Client: What surface of the target does this binder cover?

Consultant: A patch of strands, loops and a helix on a GNAT family N-acetyltransferase from Methylobacteriaceae. The 90-residue minibinder meets it mainly through its third and fourth helices. All structures and outcomes here are computed, not measured.

Client: The target sequence is: MDLDILDRPAALKVWHALPARFSPEHPARFASLREAIAAAGAFLADPALQPWITTAEGDLLPPVWIRTYLN

The starting binder is: SNKEKEFLKIYLEMLEVVKDHPKLVKVVKKFGKKFAKLLKDRSKEKAERGEDILDEYEEELKKYAKEAPEKVGEAKRLGFDLLTVIFFAQ

Modelled complex:
């Protein structure tokens, strides 16, 4: 990952994997991708949740990418 | 490509999950086309389109959550798997 991408804005959207839970919340916007990744970490432990990040470069980072990055 | 083979395997599993629910089959086919188009998308808008497609997909699946909760849950999970194939490079 390019280090200046980590300092650019990003959005975190937490989706629900359970059948009865819908209507994803509005994306949380962060001043930096670093902050978005850190915030996403709180949701990785819950298998009912799917944190996805959109970067300023137009990439969509899935939970498996975020987990790998934080490990 | 290996991405296209993985995509197809997941898509066929989505159809199998909903095969005896004609309205859900229609939803899966509609969004399968949208996800397949996204797989080939090389534009800067790819991520935004992926989010929009998933939002629309969940809204359509919501209509069937009471009558077919297990099928809807499985179809949602497989949609996340399709997006992972589309966006995760390896």
């Amino acid at each position: 990952m390019d280090l200046d991408i980590l300092d650019r804005p990003a959005a975190l959207k937490v989706w629900h994997a359970l059948p009865a839970r819908f209507s994803p919340e509005h994306p949380a916007r962060f001043a930096s991708l670093r902050e978005a990744i850190a915030a996403a970490g709180a949701f990785l432990a819950d298998p009912a949740l799917q944190p996805w990040i959109t970067t300023a470069e137009g990439d969509l980072l899935p939970p498996v990418w975020i987990r790998t990055y934080l490990n | 490509s290996n991405k296209e083979k993985e995509f197809l395997k997941i898509y066929l599993e989505m159809l199998e999950v909903v095969k005896d629910h004609p309205k859900l089959v229609k939803v899966v086919k509609k969004f399968g086309k949208k996800f397949a188009k996204l797989l080939k998308d090389r534009s800067k808008e790819k991520a935004e389109r992926g989010e929009d497609i998933l939002d629309e997909y969940e809204e359509e699946l919501k209509k069937y959550a009471k009558e077919a909760p297990e099928k809807v849950g499985e179809a949602k999970r497989l949609g996340f798997d399709l997006l992972t194939v589309i966006f995760f490079a390896q």

Should binder lysine 62 to arginine go into affinity maturation?

Consultant: Optional; predicted binding seems unaffected. Both side chains reach from helix 3 to target Phe22, so one long, positive residue apparently serves like the other. The start remains the working design.

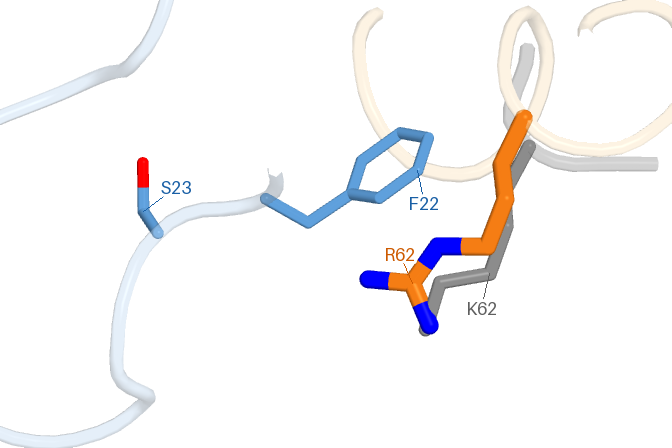
Lysine 62 to arginine, with the old side chain gray, the new one orange, and target Phe22 and Ser23 blue. These views use one predicted model apiece and draw its polar contacts as dashes; the discussion ignores those that don't recur across predictions.

Client: Phenylalanine 88 to tyrosine: keep or toss?

Consultant: Keep; modelled binding improves, making this the working design. Either ring at this loop position rests against target Pro62, Val64 and Trp65. Tyrosine adds a hydroxyl, but the unchanged contacts don't explain the gain.

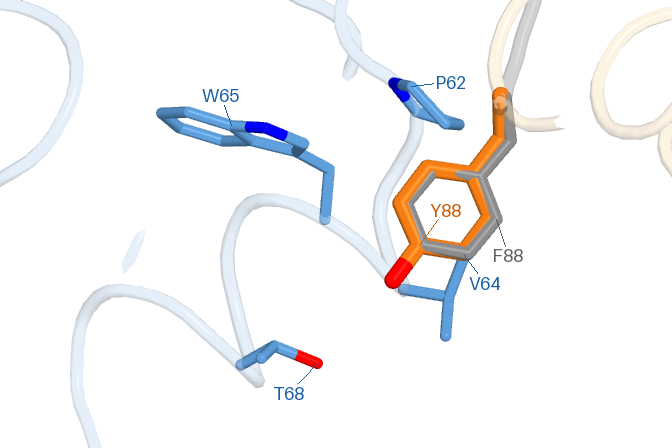
Phenylalanine 88 to tyrosine, with target Pro62, Val64, Trp65 and Thr68.

Client: What happens to affinity with phenylalanine 80 to serine?

Consultant: Predicted affinity falls sharply. The phenylalanine on helix 4 lies against target Trp15, His16, Ala17 and Gln50, while the serine variant cannot be placed reliably. A small polar group probably leaves that space unfilled.

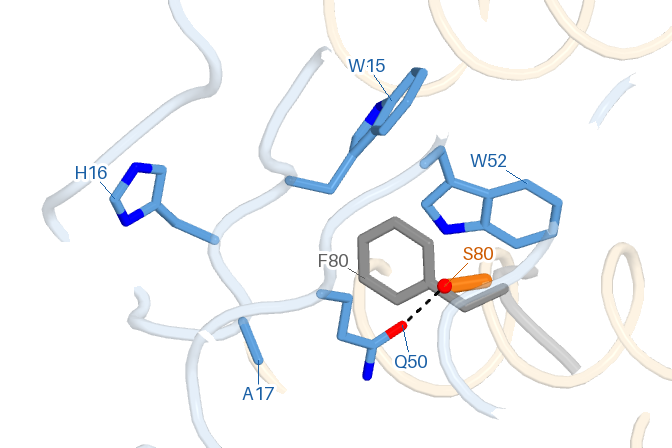
Phenylalanine 80 to serine, with target Trp15, His16, Ala17, Gln50 and Trp52.

Client: Is threonine 84 to leucine an upgrade or a downgrade?

Consultant: A large predicted downgrade. Threonine on helix 4 touches target Pro62, and with leucine the binder's position becomes uncertain. The larger side chain may not fit there.

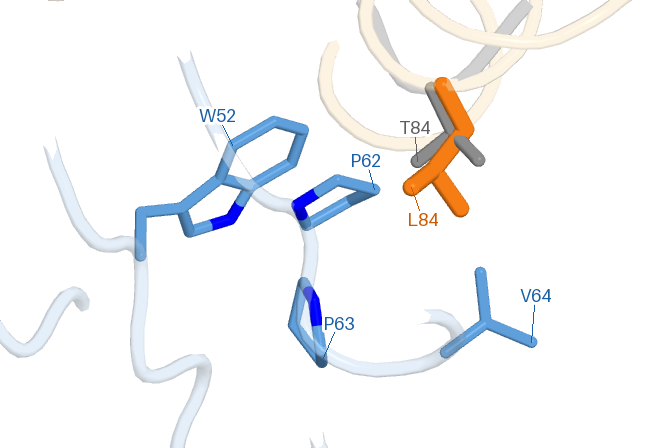
Threonine 84 to leucine, overlaid on the earlier pose, with target Trp52, Pro62 and Val64.

Client: Should alanine 65 to threonine go forward?

Consultant: Optional; computed binding is about the same. This helix 3 residue trades contact with target Phe22 for target Ala20, perhaps an even exchange. The working design keeps alanine.

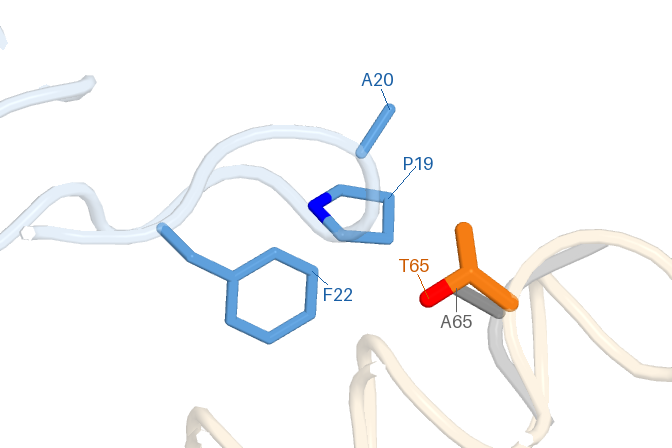
Alanine 65 to threonine, with target Pro19, Ala20 and Phe22.

Client: Leucine 83 to tryptophan: keep or toss?

Consultant: Toss; predicted binding worsens. Leucine on helix 4 sits against target Trp52. The variant has no dependable bound structure, so I can only infer that the bulky, rigid indole is hard to accommodate.

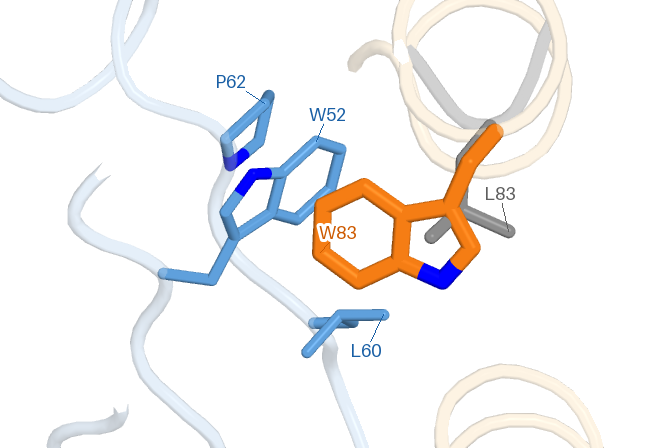
Leucine 83 to tryptophan, overlaid on the earlier pose, with target Trp52, Leu60 and Pro62.

Client: What does phenylalanine 87 to isoleucine do to affinity?

Consultant: It is expected to fall. The ring on helix 4 covers target Leu60, whereas isoleucine leaves the docking in doubt. Both are hydrophobic, so reach or shape probably matters.

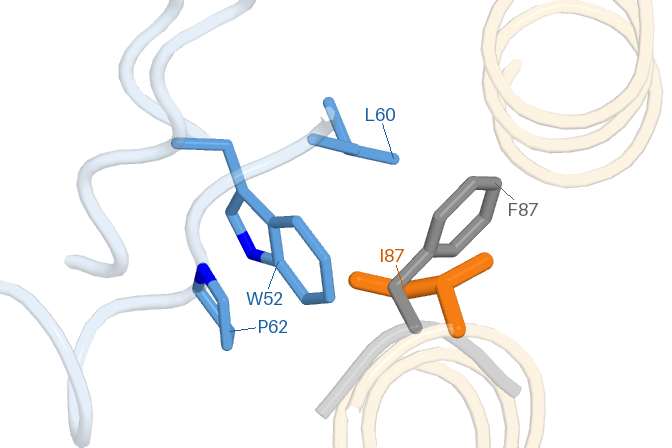
Phenylalanine 87 to isoleucine, with target Trp52, Leu60 and Pro62.

Client: This round pairs glutamate 6 to threonine with phenylalanine 80 to threonine. Upgrade or downgrade?

Consultant: A steep downgrade in the predictions, with no trustworthy arrangement of the complex. Binder Glu6, on helix 1, has no consistent target contact. Given the serine result, losing binder Phe80 is the likelier cause, though this round doesn't separate the substitutions.

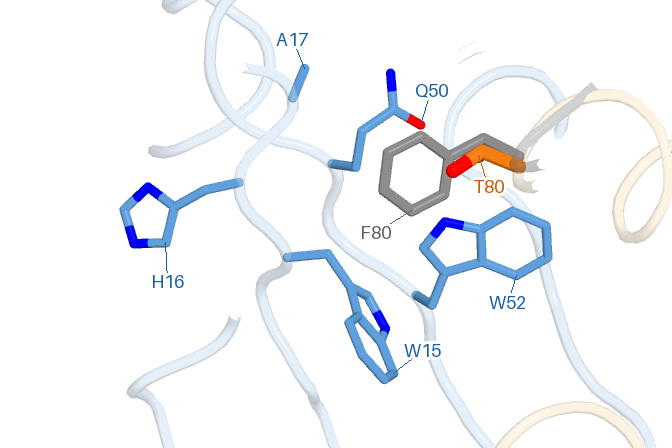
Phenylalanine 80 to threonine, overlaid on the earlier pose, with target Trp15, Ala17, Gln50 and Trp52.

Client: Should glutamate 58 to tyrosine be included?

Consultant: No; it seems to undermine modelled binding. In the working design, this helix 3 glutamate touches target Trp15 and Phe22 and hydrogen-bonds to the side chain and backbone of target Ser23. Tyrosine may be too large to replace it, although the variant's contacts are uncertain.

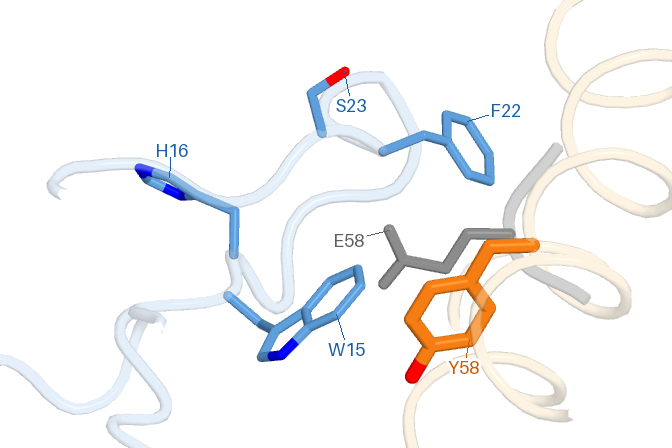
Glutamate 58 to tyrosine, with target Trp15, Phe22 and Ser23.

Client: Threonine 84 to phenylalanine: keep or toss?

Consultant: Toss; predicted binding worsens greatly, and no clear binding mode emerges. As with leucine, the space beside target Pro62 seems better suited to compact threonine.

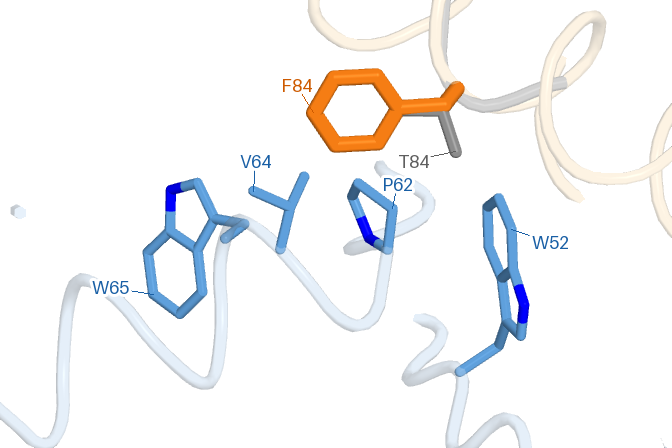
Threonine 84 to phenylalanine, overlaid on the earlier pose, with target Trp52, Pro62, Val64 and Trp65.

Client: What happens to affinity with glutamate 51 to isoleucine?

Consultant: Computed affinity rises, and the substitution joins the working design. Glutamate on helix 3 hydrogen-bonds to target Thr54 and touches target Leu60. Isoleucine nestles among target Lys13, Trp15, Thr54 and Leu60, suggesting that broader packing outweighs the lost bond. Target Trp15 also gains a hydrogen bond from binder Asp55 and contact with binder Leu83, while binder Glu58 loses its bonds to target Ser23.

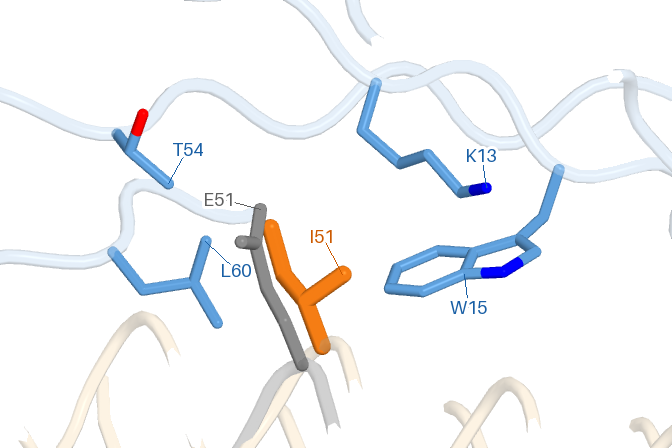
Glutamate 51 to isoleucine, with target Lys13, Trp15, Thr54 and Leu60.

Client: Is aspartate 55 to tyrosine an upgrade or a downgrade?

Consultant: A predicted downgrade. Aspartate on helix 3 forms a salt bridge with target Lys13 and a hydrogen bond to target Trp15. Tyrosine touches both and hydrogen-bonds to target Lys13 and the backbone of target Glu25, while binder Leu83 loses contact with target Trp15. The new contacts apparently don't repay the lost charge pairing.

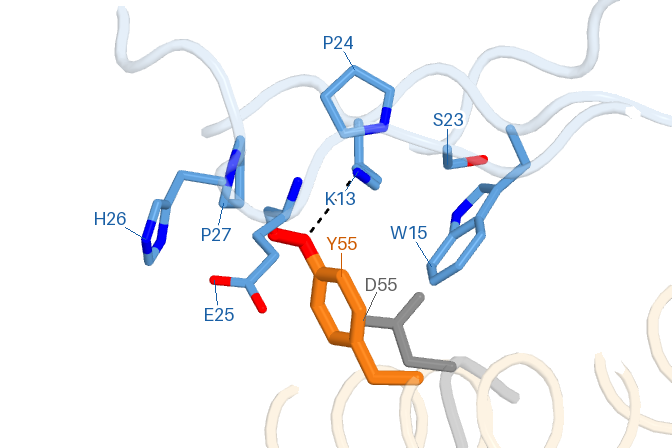
Aspartate 55 to tyrosine, with target Lys13, Trp15 and Glu25.

Client: With binder Ile51 in place, should threonine 84 to leucine go in?

Consultant: No; it is predicted to weaken binding here too. Leucine meets target Trp52 instead of target Pro62. Binder Tyr88 gains a hydrogen bond to the backbone of target Leu60 but leaves target Val64 and Trp65, so the added bulk may disturb neighboring packing.

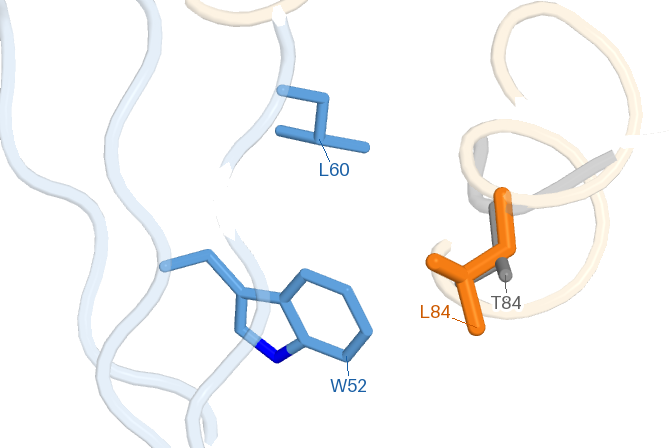
Threonine 84 to leucine, with the old binder overlaid on the new pose beside target Trp52 and Leu60.

Client: Glutamate 58 to histidine: keep or toss?

Consultant: Keep; modelled binding improves greatly, giving a new working design. Glutamate by now touches only target Phe22, whereas histidine contacts both target Trp15 and Phe22. Binder Ala47 also picks up target Thr54. A small ring may fit these aromatic neighbors better than tyrosine's larger one, though the tyrosine round uses an earlier design.

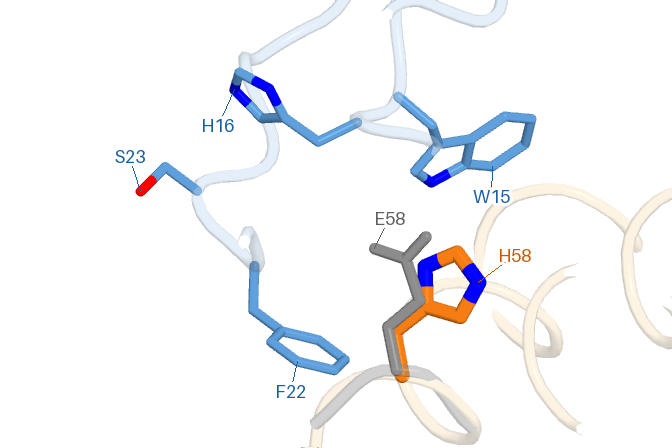
Glutamate 58 to histidine, with target Trp15, Phe22 and Ser23.

Client: How does affinity respond to lysine 76 to valine together with leucine 83 to methionine?

Consultant: Predicted affinity rises, and both helix 4 substitutions carry forward. Lysine hydrogen-bonds to the target backbone at His16, Leu18 and Arg21. Valine gives that up, retains target Phe22 and adds target Ala17. Methionine keeps target Trp52 but drops target Trp15 and Leu60. Elsewhere, binder Val72 gains target Pro19, and binder Ala47 loses contacts, including a backbone hydrogen bond to target Gly58. Nonpolar packing along the target loop may help, but neither substitution can be credited alone.

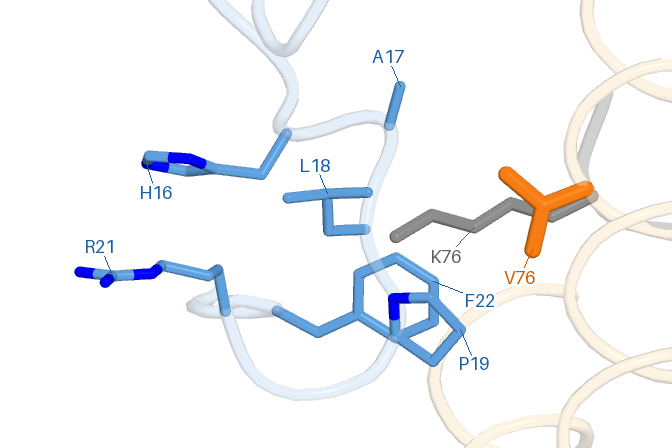
Lysine 76 to valine, with target His16, Ala17, Leu18, Pro19, Arg21 and Phe22.

Client: Is phenylalanine 80 to glutamine an upgrade or a downgrade?

Consultant: A large computed downgrade. The ring now spans target Trp15, Ala17, Gln50 and Trp52, and glutamine retains only Gln50. Small contact gains at binder Ile51 and Asp55 apparently cannot replace a hydrophobic ring touching both tryptophans.

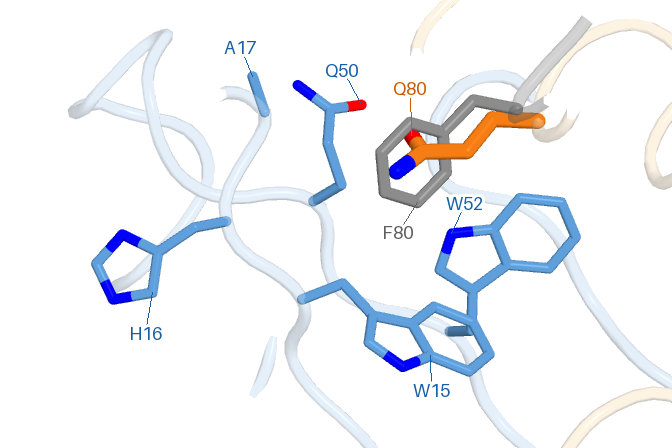
Phenylalanine 80 to glutamine, with target Trp15, Ala17, Gln50 and Trp52.

Client: Should isoleucine 51 to lysine go forward?

Consultant: Optional; predicted binding holds steady. Lysine keeps target Trp15 and Leu60, adds target Lys13 and hydrogen-bonds to target Thr54, while binder Ala47 loses target Leu60. Its hydrocarbon stem probably stands in for isoleucine, which stays in the working design.

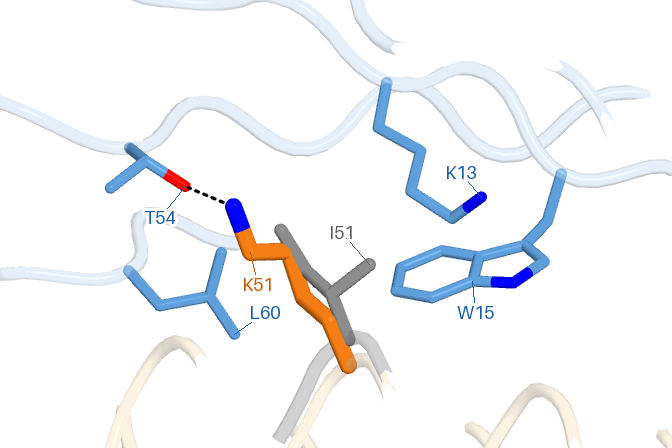
Isoleucine 51 to lysine, with target Lys13, Trp15, Thr54 and Leu60.

Client: Valine 76 to phenylalanine with phenylalanine 80 to histidine: keep or toss?

Consultant: Toss; modelled binding is far worse. Binder position 76 moves from target Ala17 and Phe22 to target Trp15 and Pro19. Histidine keeps most of the old ring's partners and hydrogen-bonds to target Trp52, but loses target Ala17. Binder His58 and Lys62 also lose target Phe22. Uncovering that residue or making binder position 80 more polar could be responsible; the pairing leaves it open.

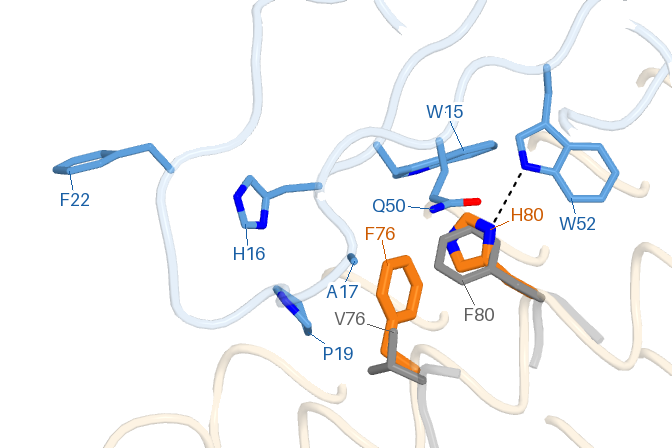
Valine 76 to phenylalanine and phenylalanine 80 to histidine, with target Trp15, Ala17, Pro19, Phe22 and Trp52.

Client: Which design ranks best overall?

Consultant: The one combining glutamate 51 to isoleucine, glutamate 58 to histidine, lysine 76 to valine, leucine 83 to methionine and phenylalanine 88 to tyrosine. Its predicted binding is far better than the start's, and its interface is modelled with confidence.

Its sequence is: SNKEKEFLKIYLEMLEVVKDHPKLVKVVKKFGKKFAKLLKDRSKEKAERGIDILDEYHEELKKYAKEAPEKVGEAVRLGFDLMTVIFYAQ

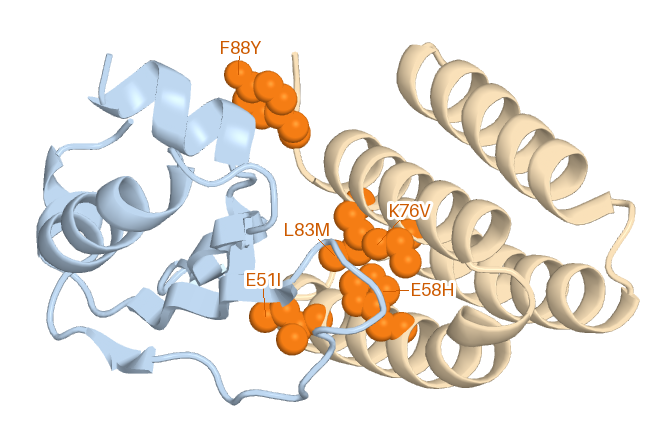
The whole final complex, with the target pale blue, the binder pale orange and side chains that differ from the start as orange spheres.

Client: So what does this target want from a binder?

Consultant: The predictions favor well-fitted, largely nonpolar packing around target Trp15, Phe22, Trp52 and Leu60. Binder Phe80 appears central, since every variant replacing it fares far worse.

On binder helix 3, they favor a hydrocarbon-rich side chain at 51, where isoleucine and lysine both serve, aspartate at 55 to pair with target Lys13, and histidine at 58 against target Trp15 and Phe22. Binder positions 62 and 65 tolerate the modest changes tried, without benefit.

Along binder helix 4 and the following loop, they favor Val76 and Met83 as a pair, compact Thr84 beside target Pro62, Phe87 over target Leu60, and Tyr88 against target Pro62, Val64 and Trp65.

They argue against giving the binder polar replacements at 80, tyrosine at 55 or 58, tryptophan at 83, bulky residues at 84, or isoleucine at 87. Added size or hydrophobicity seems to help predicted binding only where the shape fits.